# Substitutions in a minibinder against ribosome-binding factor A

The target is ribosome-binding factor A from Chloroflexota: MNRRLDRINFTIRKILGEIISTDLSDPRLSSVISVTEVSTSPDLANASVYISVFLNEQTSDDVLKALSAASGKMQKLLSGRVRIRRIPKLTFFIDSHIDDGLRMDTLISDAIASDNK

The starting design is a 94-residue helical minibinder: SELLEIAEEGRIIGNHKIKNEKAKKLWNEIIDDIEKKIKEGKFDLKEEAKKQFRKLKKKAKGFSKKTRELLTNLLMMVFYNLYLEARREEKRNQ

In silico complex, binder last:
């Protein structure tokens, strides 16, 4: 396990989540969007960024298109907020698999059931 | 801790997205409760989620549908990310 990469991944995830929610004006990104996982290559050249969308007004495809269009801006903002040797190129995916062997259906189902009461 | 950072990120995002001042106050109160439990070191994620969603349902009754949906989705976002971090921490310690 590479704890340095884990810290880089956590830091990038946090900063990108804030950027998407507070610094981008694209109307396709007005919903509640979370960066749930970041996987950065060991050479820091590339990062896979996993996204969850918590509103149903925007399609996942629309969100991915908006994020891809904004990737250069996000890299630039990231470079001003994180101190790493190299700022990775960002590729965005919809979060359907978080970790091997992890399931979050129980927590989300419980939370949704409580909300519907 | 990383759990506290996740809660604080949720605070920032919610304060940015929520326009209703009373709803924003409720949001900050919810985040305060979550952070207090994390700091105490006896954080039961599932029980805290149930508690905070019940609190939200009760205290948000007077807000518009749009505001209630926003609060609910922000809270789901926070607890989803807390869950993921708890699982990552558990996986790293195995």
């Amino acid at each position: 396990m590479n704890r340095r990469l884990d810290r880089i991944n956590f830091t990038i995830r946090k900063i990108l989540g804030e950027i998407i929610s507070t610094d981008l004006s694209d109307p396709r990104l007005s919903s509640v969007i979370s960066v749930t996982e970041v996987s950065t290559s060991p050479d820091l050249a590339n990062a896979s960024v996993y996204i969850s969308v918590f509103l149903n007004e925007q399609t996942s495809d629309d969100v991915l298109k908006a994020l891809s269009a904004a990737s250069g801006k996000m890299q630039k903002l990231l470079s001003g907020r994180v101190r790493i040797r190299r700022i990775p190129k960002l590729t965005f995916f919809i979060d359907s698999h978080i970790d091997d062997g992890l399931r979050m259906d129980t927590l989300i189902s419980d939370a949704i059931a409580s909300d519907n009461k | 801790s990383e759990l506290l950072e996740i809660a604080e990120e949720g605070r920032i995002i919610g304060n940015h997205k929520i326009k209703n001042e009373k709803a924003k106050k409720l949001w900050n109160e919810i985040i305060d409760d979550i952070e207090k439990k994390i700091k105490e070191g006896k954080f039961d994620l599932k029980e805290e989620a149930k508690k905070q969603f019940r609190k939200l349902k009760k205290k948000a009754k007077g807000f518009s549908k749009k505001t209630r949906e926003l609060l609910t989705n922000l809270l789901m976002m926070v607890f989803y990310n807390l869950y993921l971090e708890a699982r990552r921490e558990e996986k790293r310690n195995q």

Binder helix 1 lies along the target helix bearing Phe10, Lys14, Ser21 and Thr22. Helix 4 crosses the target's loop residues Val32 and Phe54 and strand residues Ser34 and Thr36, while helix 3 reaches target Ala111.

All structures and binding effects described here are computed, not measured. Each mutant is built from, and compared with, the best design so far, the incumbent.

## K57F

What does an aromatic ring do in place of this helix 3 lysine? Predicted binding is essentially unchanged, and Lys57 stays. The lysine only grazes target Asp115 and Asn116, whereas phenylalanine settles against target Ile108, Ala111 and Ile112. The match looks chemically sensible, but the added contact brings no advantage.

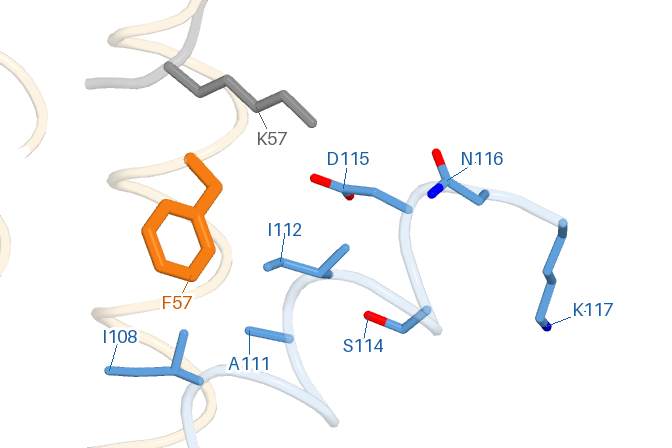
K57F near target Ile108, Ala111 and Ile112, with the old side chain gray, the new one orange and target residues blue. Only one of the repeated predictions is pictured each time, with dashes for its possible hydrogen bonds; the discussion ignores those that don't recur across predictions.

## L84E

Can helix 4 take a charge at position 84? The substitution is expected to hurt, so it is dropped. Leu84 rests against target Thr36, while glutamate finds no lasting partner. A carboxylate is probably a poor cover for threonine's methyl group.

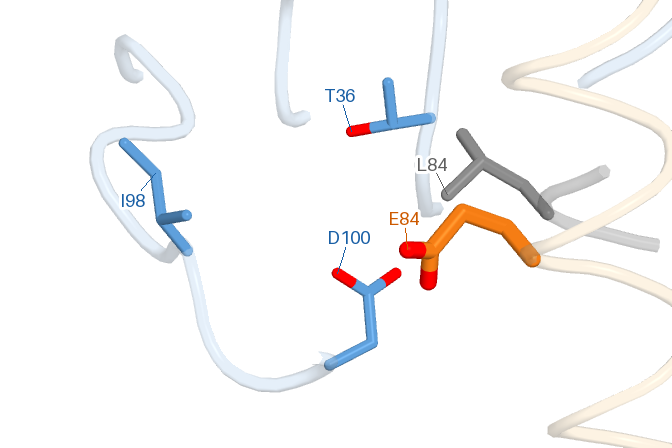
L84E beside target Thr36, Ile98 and Asp100.

## M77K

Can lysine stand in for methionine in helix 4? The modelled interface deteriorates sharply, and Met77 is retained. Methionine lies across target Val32, Ser34 and Phe54; with lysine, the binder cannot be placed reliably. This largely nonpolar patch may need methionine's particular fit, and burying a charge would add to the cost.

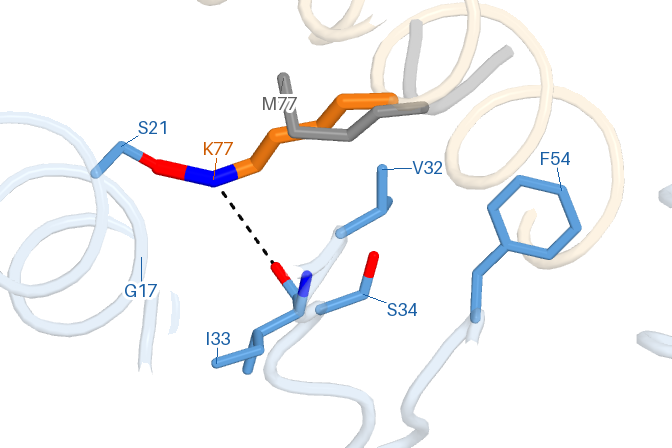
M77K with target Val32, Ser34 and Phe54.

## E2P + Y80W

What follows from proline near the start of helix 1 and a larger ring in helix 4? The pair is inferior by the score and is discarded. Pro2 touches target Phe10, as Glu2 does. Tyr80 contacts target Thr36, Phe54 and Ile98 and hydrogen-bonds to Asp95, but tryptophan trades these for Gly101. That loss is a plausible cause, though the proline's share cannot be separated.

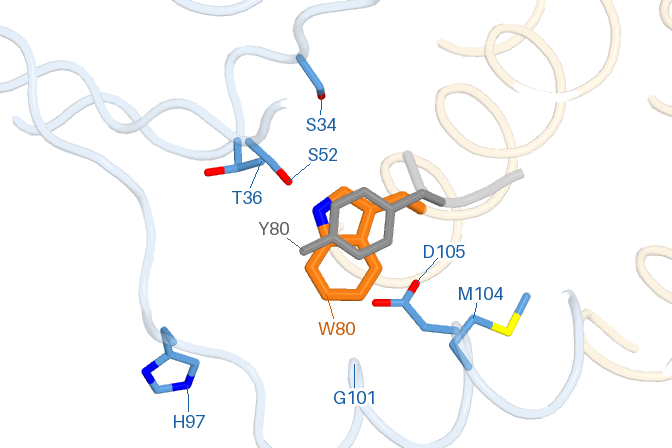
Y80W among target Thr36, Ser52 and Gly101.

## R92Y

How does tyrosine fare at the end of helix 4? The predicted effect is negative, and Arg92 remains. Arginine sits near target Arg3, a like charge, while tyrosine leans on target Met1. Removing an apparent repulsion sounds attractive, so these contacts do not explain the result.

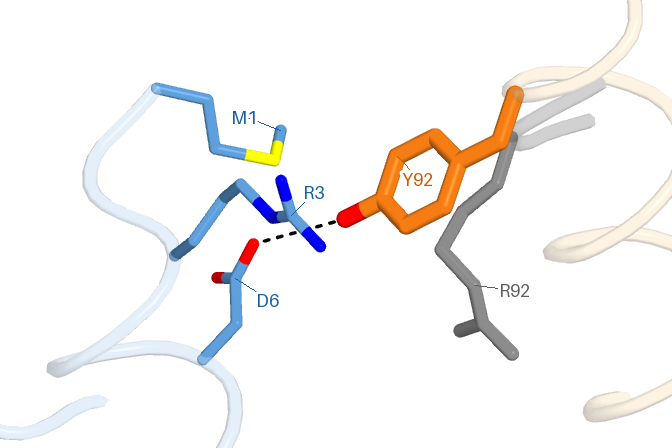
R92Y near target Met1, Arg3 and Asp6.

## R92Q

And glutamine at the same position? It is predicted to impair binding, so arginine stays again. Gln92 makes no persistent target contact, and binder Arg88 loses its hydrogen bond to the backbone of target Thr36. With both replacements faring worse, Arg92 may contribute something that its proximity to Arg3 conceals.

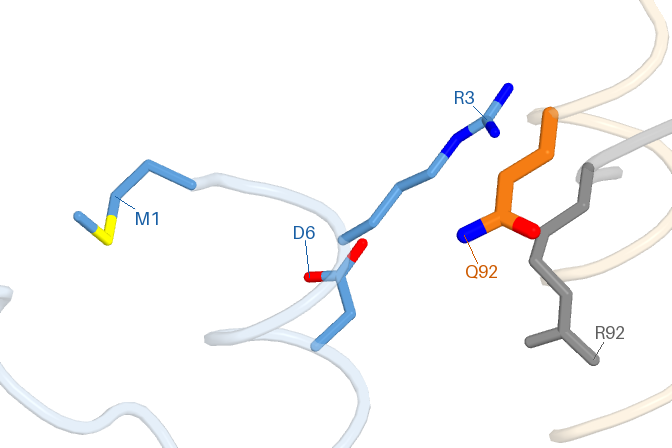
R92Q near target Met1, Arg3 and Asp6.

## L84F

What about a bigger hydrophobic residue at position 84? The modelled interface deteriorates, and leucine is kept. Phenylalanine still meets target Thr36, but binder Tyr80, a helical turn away, loses its hydrogen bond to target Asp95. Alongside L84E, this suggests that size and shape matter here as well as nonpolar character.

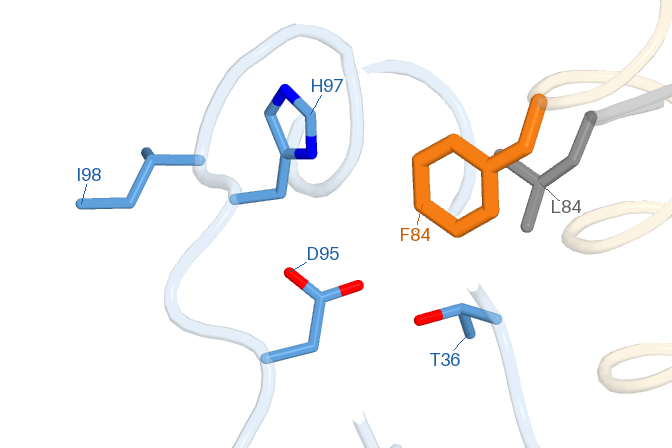
L84F with target Thr36, Asp95 and Ile98.

## F53R

Can arginine replace this helix 3 phenylalanine? The predicted effect is neutral, leaving the incumbent in place. Phe53 touches target Ala111; arginine keeps that contact, lies against Ile108 and hydrogen-bonds to its backbone. Binder Lys17 also reaches target Val32. Arginine's long stem may serve about as well as a ring here.

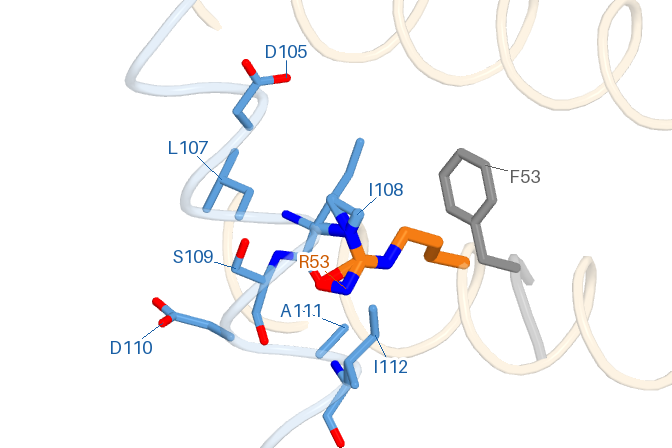
F53R beside target Ile108 and Ala111.

## E2D + R87K

What do conservative exchanges in helices 1 and 4 accomplish? The mutant is about level by the score, and neither is adopted. Asp2 preserves the contact with target Phe10 and adds a salt bridge to Arg7. Position 87 has no steady partner with either side chain. An exposed salt bridge may earn little because water competes for both charges.

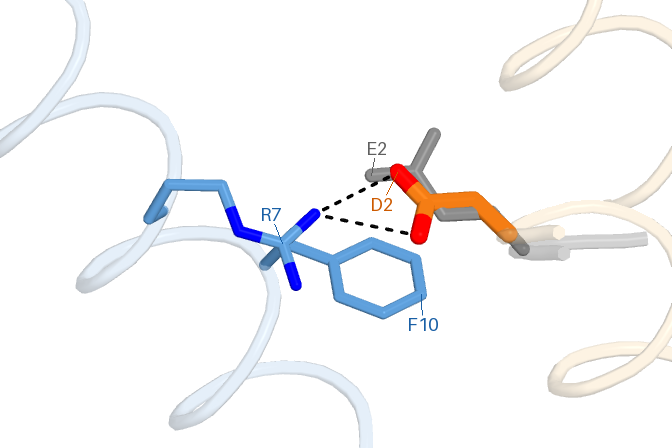
E2D with target Arg7 and Phe10.

## M77E + R87Y

How does helix 4 respond to an acid at 77 and a ring at 87? The pair is expected to hurt severely and is rejected. No dependable binding arrangement emerges. Since Arg87 has no stable target contact, suspicion falls on removing Met77 from target Val32, Ser34 and Phe54. That agrees with M77K, although this mutant does not isolate the cause.

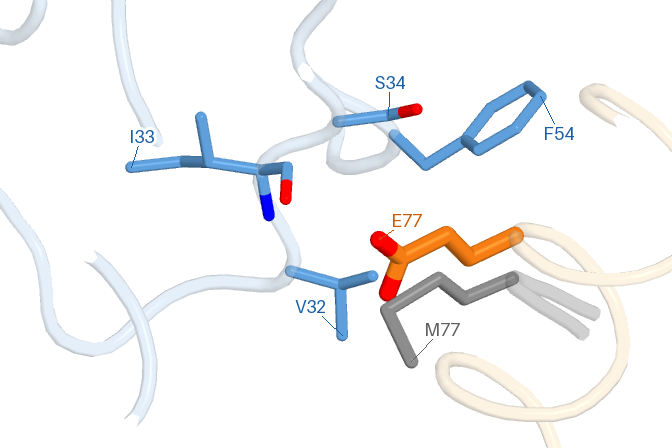
M77E facing target Val32, Ser34 and Phe54.

## A86Q

What happens when a helix 4 alanine becomes glutamine? The predicted effect is positive, and this mutant becomes the incumbent. Neither residue makes steady contact with the target, so the gain has no direct explanation at the interface. An influence on the binder's own helices is possible but unproven.

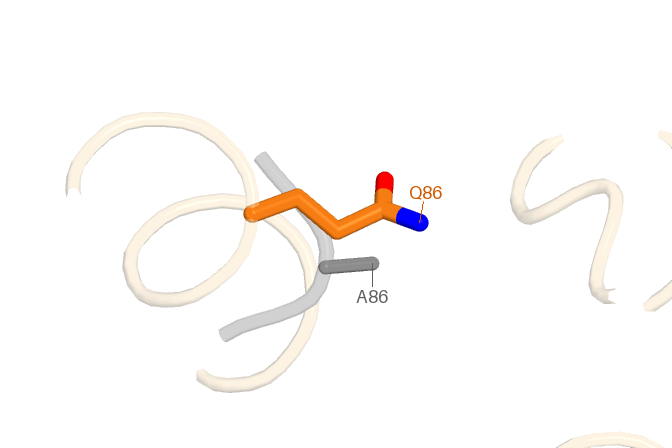
A86Q, with no target residue close enough to be drawn.

## H16T

Can threonine take over from histidine in helix 1? The mutant is inferior by the score, so His16 stays. Both residues touch target Thr22, but the incumbent's contact between binder Ala49 and target Leu107 disappears. The shorter, branched side chain, less suited to a helix, may shift how the binder sits.

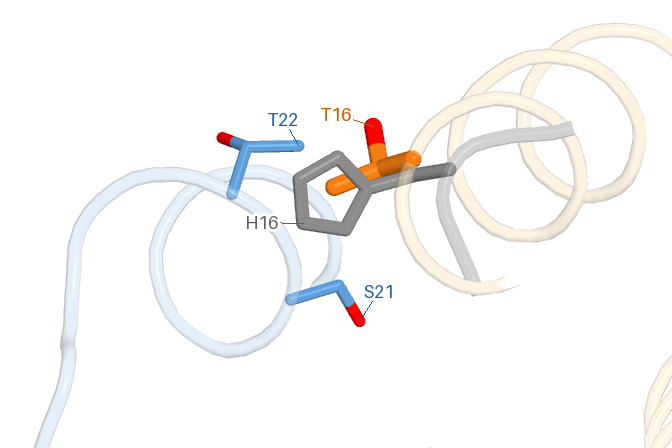
H16T beside target Ser21 and Thr22.

## M77L

What does leucine, uncharged and similar in size to methionine, do at 77? It is predicted to impair binding greatly and is not kept. The model again finds no trustworthy placement for the binder, so charge alone cannot account for this position's sensitivity. Target Val32, Ser34 and Phe54 seem to need methionine's flexible, unbranched, nonpolar chain.

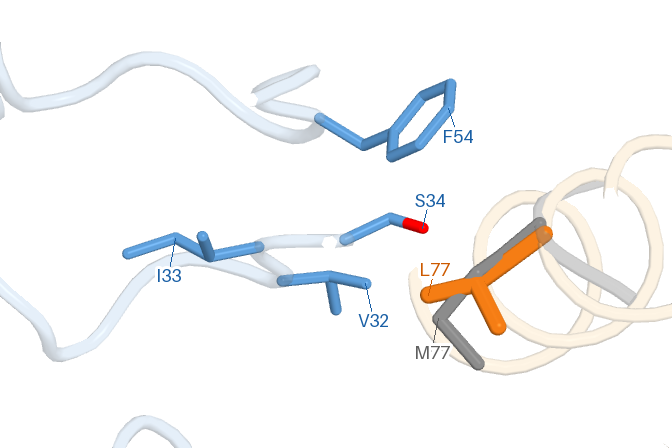
M77L against target Val32, Ser34 and Phe54.

## E85V

How does valine do in place of this helix 4 glutamate? It is expected to hurt, and Glu85 is retained. Glutamate only brushes target Phe10, and valine has no regular partner. Elsewhere, binder Glu9 loses target Lys14, binder Ala49 loses target Leu107, and binder Arg88 moves away from target Arg13. Such scattered changes suggest a shifted fit, perhaps because valine favors helices less.

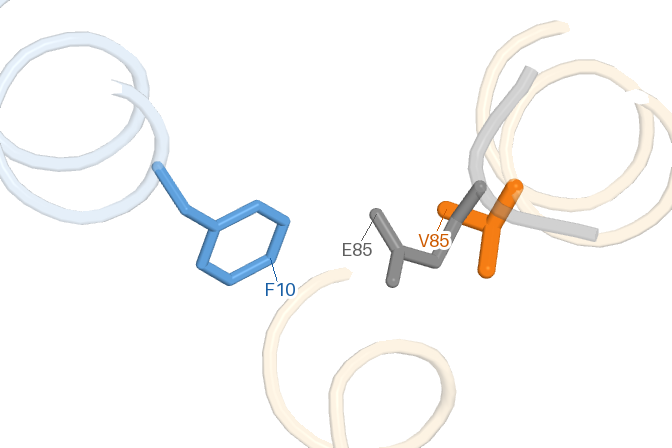
E85V near target Phe10.

## E2N + E9Q

What if two acids in helix 1 become amides? The modelled interface improves, and both substitutions join A86Q in the incumbent. Asn2 keeps the contact with target Phe10. Glu9 touches target Lys14 and forms a salt bridge with Arg13; Gln9 gives up that bridge, hydrogen-bonds to the Lys14 backbone and also contacts Glu18. Binder Glu85 now pairs with Arg13, while binder Arg88 rests against Arg13 and bridges to target Glu37.

A neutral amide may sit more comfortably than an acid beside Glu18, but neither substitution can be credited alone.

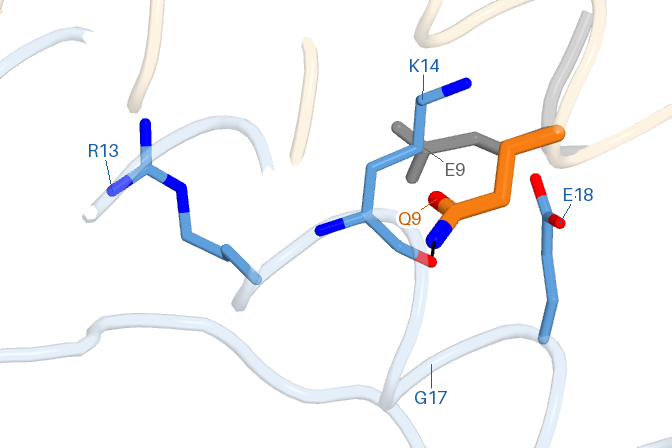
E9Q among target Arg13, Lys14 and Glu18.

## Y80R

Can arginine do the work of the tyrosine in helix 4? It is superior by the score and is carried forward. In the incumbent, Tyr80 touches target Thr36, Phe54, His97 and Ile98 and hydrogen-bonds to the His97 backbone. Arginine keeps only Phe54 and forms a hydrogen bond to target Ser52, while binder Asn73 loses target Leu55.

Breadth of contact is evidently not decisive. A flexible stem beside Phe54 with a polar tip at Ser52 may suit this surface, and the tryptophan tried earlier engages neither.

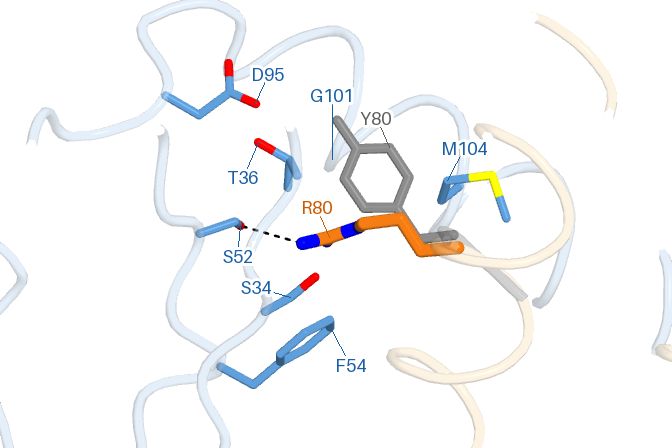
Y80R with target Ser52 and Phe54.

## The resulting design

The best design carries E2N + E9Q + Y80R + A86Q. It is far superior to the start by the score, and its interface is predicted with confidence.

Its sequence is: SNLLEIAEQGRIIGNHKIKNEKAKKLWNEIIDDIEKKIKEGKFDLKEEAKKQFRKLKKKAKGFSKKTRELLTNLLMMVFRNLYLEQRREEKRNQ

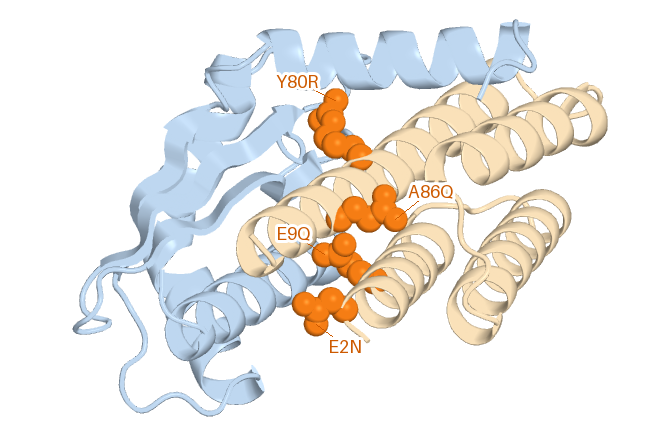
The whole final complex, with the target pale blue, the binder pale orange and side chains that differ from the start as orange spheres.

## What this target wants

The predictions favor a binder anchored by helix 4. Methionine at 77, over target Val32, Ser34 and Phe54, is the most sensitive position tested. Leucine is preferred at 84, against target Thr36, and arginine at 80, reaching target Ser52 and Phe54. Binder Asn81 and Arg88, never varied, hydrogen-bond to the target strand at Ser34 and Thr36. Glutamate is favored at 85, where it ends up paired with target Arg13, as are arginine at 92 and, for unclear reasons, glutamine at 86.

In helix 1, the predictions favor the amides Asn2 and Gln9 together, beside target Phe10, Lys14 and Glu18, and histidine at 16 against target Thr22. Helix 3 appears more tolerant, with no predicted gain from the extra contacts tried at 53 and 57.

The models argue against replacing Met77, even with leucine, against an acid or a ring at 84, and against the β-branched residues tried at 16 and 85. They also discourage removing Arg92 merely because it lies near a like charge.